Substitutions in a minibinder against a FeoA-like domain

A valine on a strand of the target lies at the centre of the binding site, between a helix bearing two methionines and a threonine-containing loop. The target is a ferrous iron transporter FeoA-like domain-containing protein from Vallitalea, possibly one domain of it, and the binder has 94 residues. All structures and changes in binding described here come from computation, not from laboratory measurement.

Target sequence: MTLDEGKNKEIFIVDDIKQNKKMKKRLQDMGLTKGTSIKILSNNTGGSFILNIRGSRVVIGKTVAEKIYVQPSKHKVFNLNAVGNAC

Starting binder sequence: GPETIPVTVERPLSLQEAIVLLVQEALRRMRSSQRVARFRVRARVAGRPVTHRIRIERDPDDPRVFRATAVPERRDGANGEANTTLSMLFLVPQ

A model of the two together, with the target as the first chain:
């Protein structure tokens, strides 16, 4: 499935990125590497996705999310790392 | 000086969600010739006026990648949430 099909608060494992080499490298540098878990924080903030990747917040558009292939996580991965002082 | 952008939010959003919408509006106003743009954006969040300075930088290697920071313009008393700097990376369609 693609990441744009995911629901809020769901966790996914990155499988593949179907983008040109530059964009794929950029996404991988932000933590979108095969096997990495990501959480969807919002799937429709102004037509964009807010993701949590290793505690960092990344915002991507729908057309980028459509090119990121993922598998649903069979386990809930609890990540306590936070970016900023939201607690 | 930086352009002031008013934004009205029709439903309650988290501060983070509101800031993402403000950055998206600022991106729509950024000219293609600009490498760096700065905006002042005013919004109402939970009935309170909130102003952020937004700096948007176009990635030198990929024109679809933007880096944005949103910094509260002033500390409005003891509200720690209003003083949070958010750093975001945007990937937009070509």
């Amino acid at each position: 499935m693609t990441l744009d099909e995911g629901k809020n608060k769901e966790i996914f494992i990155v499988d593949d990125i179907k983008q040109n080499k530059k964009m794929k490298k950029r996404l991988q540098d932000m933590g979108l590497t095969k096997g990495t878990s990501i959480k969807i924080l919002s799937n429709n903030t102004g037509g964009s996705f807010i993701l949590n990747i290793r505690g960092s917040r990344v915002v991507i558009g729908k057309t980028v999310a459509e090119k990121i292939y993922v598998q649903p996580s069979k386990h809930k991965v609890f990540n306590l790392n936070a970016v900023g002082n939201a607690c | 000086g930086p352009e002031t952008i008013p934004v009205t939010v029709e439903r309650p959003l988290s501060l983070q969600e509101a800031i993402v919408l403000l950055v998206q509006e600022a991106l729509r106003r950024m000219r293609s010739s600009q490498r760096v743009a700065r905006f002042r954006v005013r919004a109402r969040v939970a009935g309170r006026p909130v102003t952020h300075r937004i700096r948007i930088e176009r990635d030198p290697d990929d024109p679809r990648v933007f880096r944005a920071t949103a910094v509260p313009e002033r500390r409005d008393g003891a509200n720690g949430e209003a003083n949070t700097t958010l750093s975001m990376l945007f990937l937009v369609p070509q």

In the starting model, the binder's fifth strand pairs with the target's backbone at that valine, V59. The binder's first helix lies against target T45, I50 and R57, and its D59 and D61 form salt bridges with target R26. Each variant is compared with the baseline, the best design up to that point.

L to S at position 91 is predicted to bind worse than the starting design. The leucine, on the binder's fifth strand, rests against target M23, L27 and I60, and its backbone bonds to V59. The serine variant has no reliable pose, perhaps because a small polar side chain cannot cover that hydrophobic patch. The baseline stands.

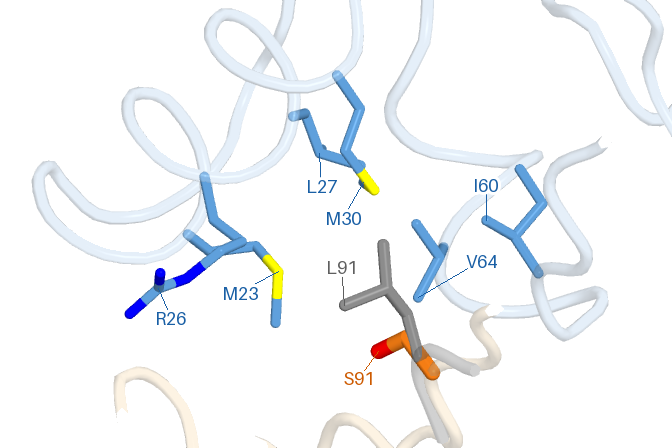
L to S at position 91, overlaid on the earlier pose near target M23, L27 and I60, with the old side chain gray, the new one orange and target residues blue. In every panel, a dashed line is a polar contact in that particular model; only those that persist from model to model count as bonds in the text.

E to P at position 17 leaves predicted affinity about the same. Both residues touch target T45 from the binder's first helix, suggesting that this contact needs no charge. The proline is not kept.

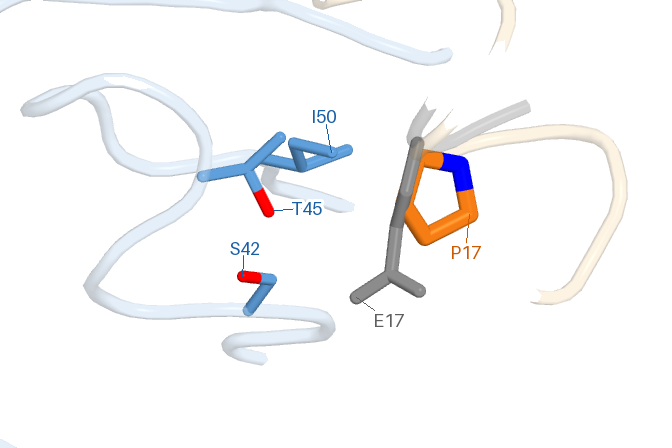
E to P at position 17, with target S42, T45 and I50.

With E to G at position 81, the binder is predicted to associate more readily than the baseline. Neither residue at this loop position keeps a contact with the target, but binder M88 now leans on target R57. Glycine may let the loop and the following strand settle differently, though the contacts do not establish this. The variant becomes the baseline.

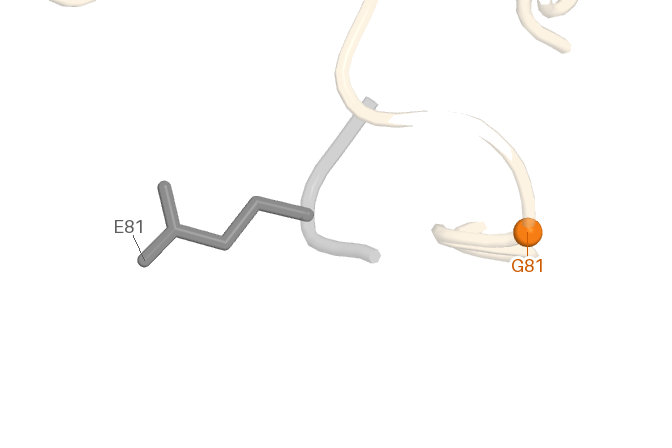
E to G at position 81, with the old binder overlaid on the new pose and no target residue near enough to draw.

The next variant combines T to R at position 85, S to R at position 87 and L to E at position 91, and is predicted to be the stronger binder. The pose shifts. Binder R85 only grazes target R57, as S87 did before. Binder R87 lies against target M30, hydrogen bonds to its backbone and pairs with the target strand at R57 and V59. Position 91 leaves the hydrophobic patch and the strand pairing, and its glutamate makes a backbone hydrogen bond to target T63 and a salt bridge with K67.

Elsewhere, binder Q24 bonds to the backbone of target T45, D61 pairs with target K22, and V65 meets target M23. Binder Q16 loses its hydrogen bond to target R57, and M88 leaves that arginine. The strand appears to have slid along its partner, but no single substitution can be credited. All three are carried forward.

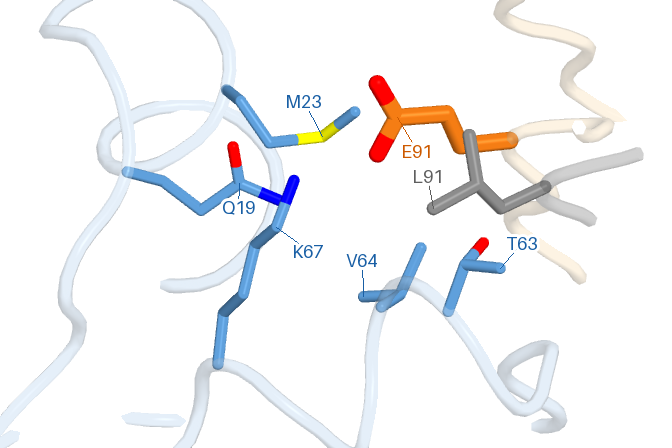
L to E at position 91, with the old binder overlaid on the new pose, near target T63, V64 and K67.

E back to L at position 91 is strongly unfavorable for predicted binding. The glutamate's links to target T63 and K67 give way to a model with no dependable pose. The preferred residue seems to depend on how the strand sits: leucine suits the original placement, and glutamate the shifted one near a lysine. E91 stays.

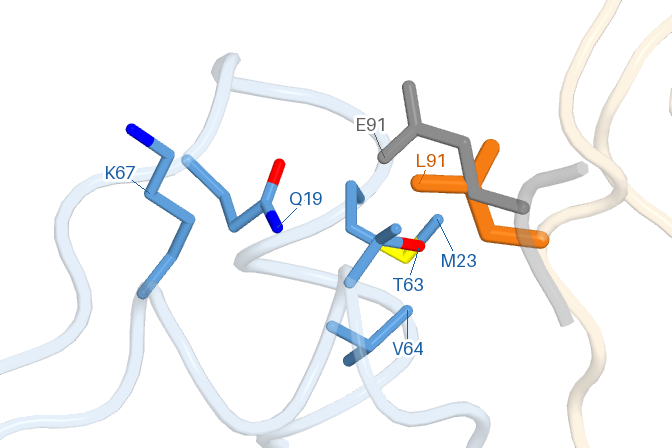
E to L at position 91, with target T63, V64 and K67.

L to Y at position 21 gives far worse predicted binding. The leucine, on the binder's first helix, touches target T45, whereas tyrosine finds no lasting contact. Binder T84 also parts from target R57, and L89 from target R26. The ring may be too bulky to sit against this loop, and L21 is retained.

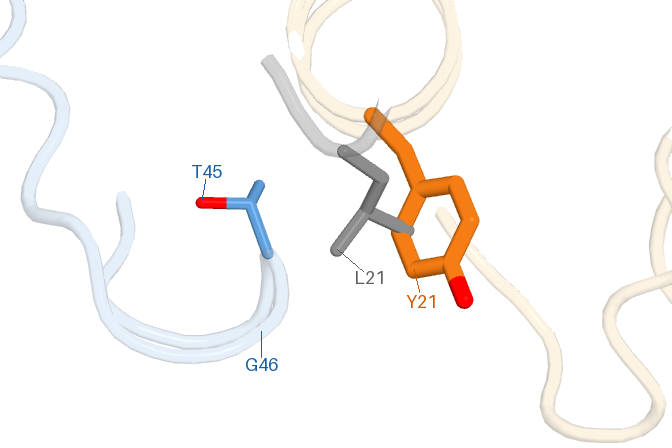
L to Y at position 21, with target T45 and G46.

M to H at position 88 severely compromises predicted affinity. The methionine lies over target V59 from the pairing strand, and with histidine the binder cannot be placed reliably. A rigid, polar ring is plausibly a poor cover for the valine. The substitution is dropped.

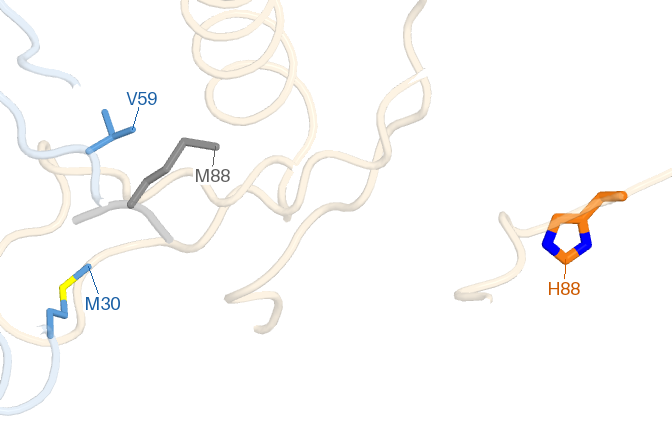
M to H at position 88, overlaid on the earlier pose, with target M30 and V59.

With R to E at position 85, R to V at position 87 and M to I at position 88, the binder is expected to associate far less readily. The baseline residues respectively graze target R57, pair with the target strand beside M30, and cover V59. The variant has no well-defined pose, and this comparison cannot apportion the loss. None of the three is kept.

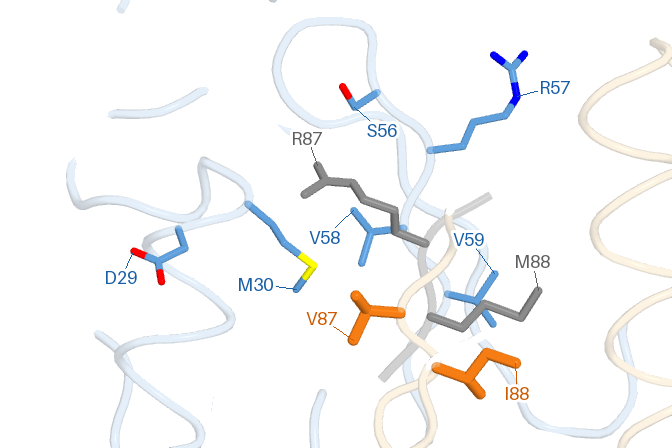
R to V at position 87 and M to I at position 88, with target M30, R57, V58 and V59.

L to V at position 89 probably makes a much weaker binder. In the shifted pose, this leucine nestles among target M23, R26, L27 and M30 while its backbone bonds to V59 and G61. Valine yields no trustworthy pose, presumably because it is too short to fill the pocket. L89 stays.

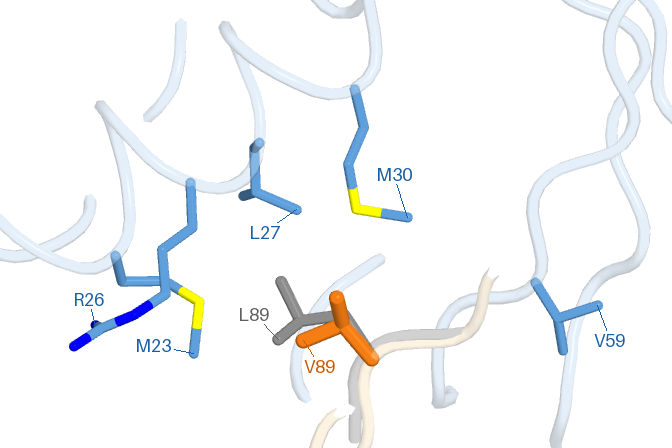
L to V at position 89, with target M23, R26, L27 and M30.

D to P at position 59 is highly unfavorable in the prediction. This binder loop aspartate forms a salt bridge with target R26, and the proline variant has no settled pose. Proline both removes the charge and constrains the backbone, so either could be responsible. The aspartate is kept.

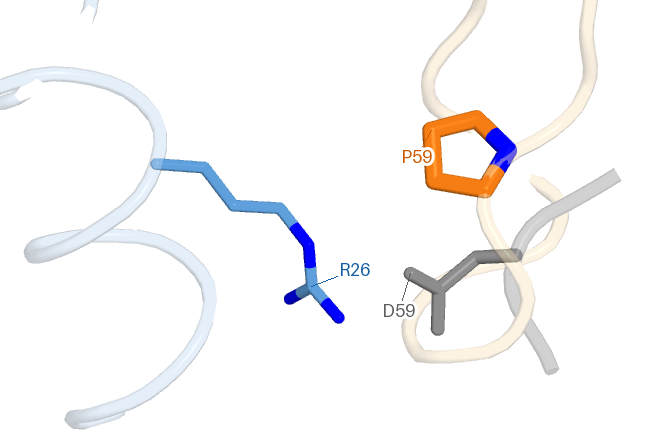
D to P at position 59, overlaid on the earlier pose, with target R26.

M to I at position 88, now alone, is computed to bind far worse. Methionine's contact with target V59 again gives way to an uncertain pose, so this substitution is enough to produce a loss like that of the earlier triple variant. Since histidine also fares badly, the position may need a long, flexible side chain and not merely a hydrophobic one. M88 remains.

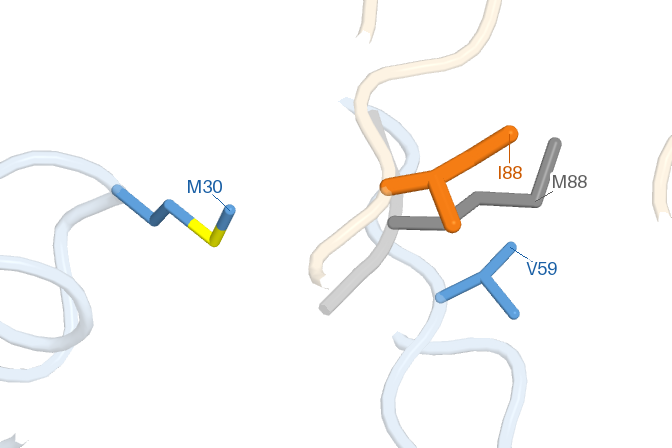
M to I at position 88, with target M30 and V59.

Q to M at position 16 greatly boosts predicted affinity. The glutamine, on the binder's first helix, only brushes target I50 and R57, while methionine settles against both. A flexible nonpolar chain likely suits the surface formed by the isoleucine and the arginine's hydrocarbon stem. This variant becomes the baseline.

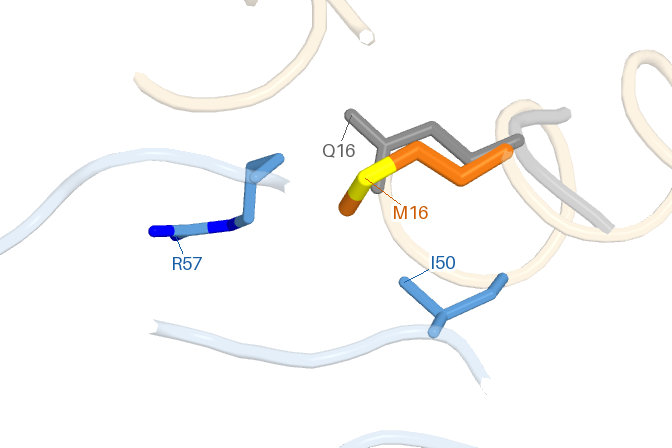
Q to M at position 16, with target I50 and R57.

With R to L at position 87, the modelled complex forms much less readily. Leucine preserves both the contact with target M30 and the backbone pairing with R57 and V59, although binder F90 loses touch with target V59. The local contacts do not explain so large a drop. R87 is retained.

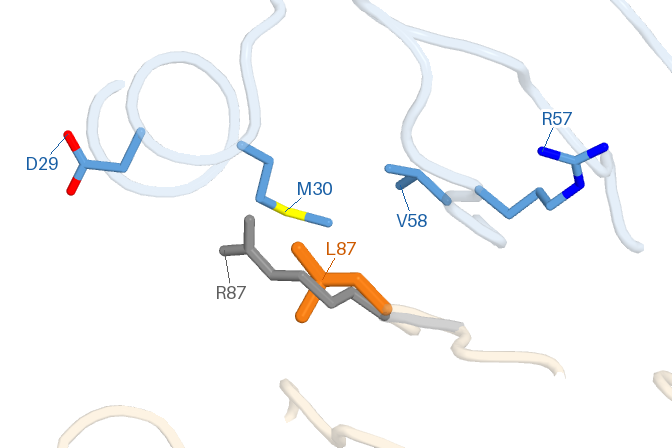
R to L at position 87, with target D29, M30 and R57.

V to H at position 65 probably gives about as good a binder as the baseline. Either residue reaches target M23 from the binder's fourth strand. Binder E91 regains its salt bridge with target K67, which is not present in every model, while L89 loses contact with target R26. The valine stays.

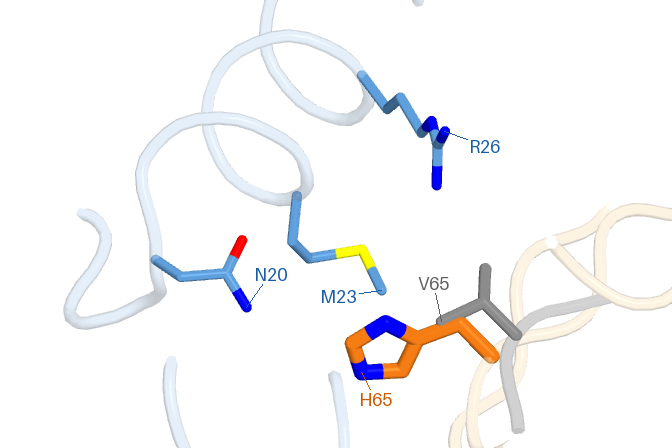
V to H at position 65, with target N20, M23 and R26.

Together, E to Y at position 17, R to E at position 85 and L to E at position 86 are very unfavorable for predicted binding. In the baseline, binder E17 hydrogen bonds to target S42 and touches T45, L86 rests on target R57, and R85 skims it. The variant cannot be posed with confidence. Adjacent glutamates might be expected to suit an arginine, but losing the leucine's nonpolar contact may matter more; the effects are not separated. All three are dropped.

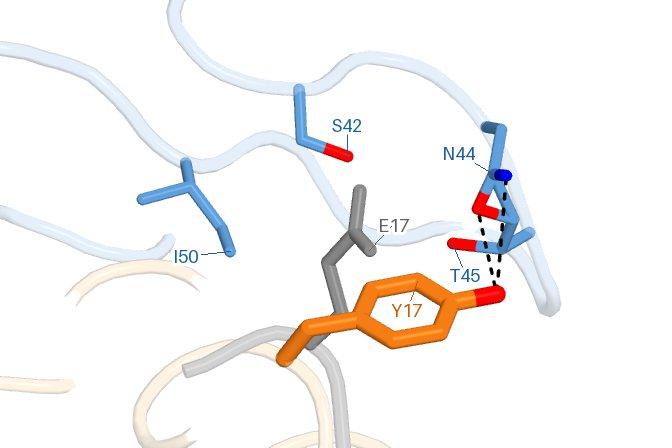
E to Y at position 17, with target S42, T45 and I50.

The combination of E to Y at position 17, L to I at position 89 and F to Y at position 90 is predicted to bind worse. Binder Y17 adds contact with target I50 but lacks the hydrogen bond to S42. Binder I89 keeps the strand pairing and trades target L27 for I60, while Y90 bonds to target S48 and leaves V59. Binder Q24 switches from the backbone of target T45 to that of G46, and E91 pairs with target K67. The new contacts apparently do not offset the losses, though no one substitution can be blamed. The baseline is unchanged.

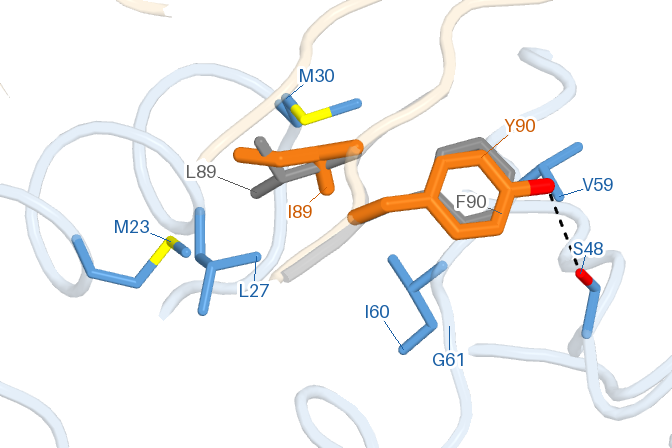
L to I at position 89 and F to Y at position 90, with target M23, L27, S48, V59 and I60.

V to A at position 65 sharply reduces predicted affinity. Alanine scarcely reaches target M23, and binder F90 slips off target V59, although D61 gains contact with target K22. Given that histidine is tolerated, the position seems to need enough bulk to meet the methionine. V65 is kept.

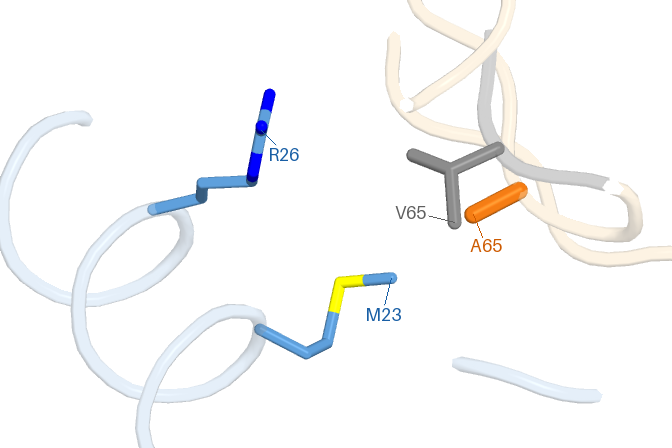
V to A at position 65, with target M23 and R26.

The best design overall carries Q to M at position 16, E to G at position 81, T to R at position 85, S to R at position 87 and L to E at position 91. It is predicted to bind far better than the starting design, and its interface is modelled with confidence.

Final binder sequence: GPETIPVTVERPLSLMEAIVLLVQEALRRMRSSQRVARFRVRARVAGRPVTHRIRIERDPDDPRVFRATAVPERRDGANGGANTRLRMLFEVPQ

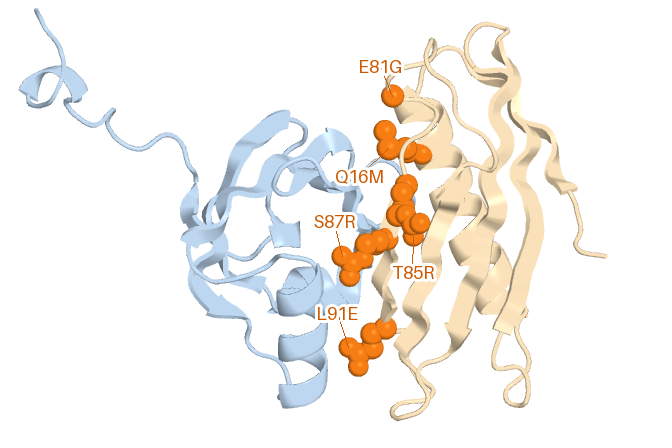
The final complex, with the target pale blue, the binder pale orange and side chains that differ from the start shown as orange spheres.

The predictions favor a binder that pairs a strand with target R57, V59 and G61 and covers the nonpolar surfaces on either side. On that strand, they favor arginine at position 87 beside target M30, methionine at 88 over V59, and leucine at 89 in the pocket of M23, R26, L27 and M30. With the strand so placed, glutamate is preferred to leucine at 91, although its contacts are not steady in the final model.

Around the strand, the models favor methionine at binder position 16 against target I50 and R57, leucine at 21 against T45, aspartate at 59 facing R26, and a residue larger than alanine at 65 against M23. Glycine at 81 appears to help indirectly. They disfavor histidine or isoleucine at 88, valine at 89, leucine at 87, tyrosine at 21 and proline at 59.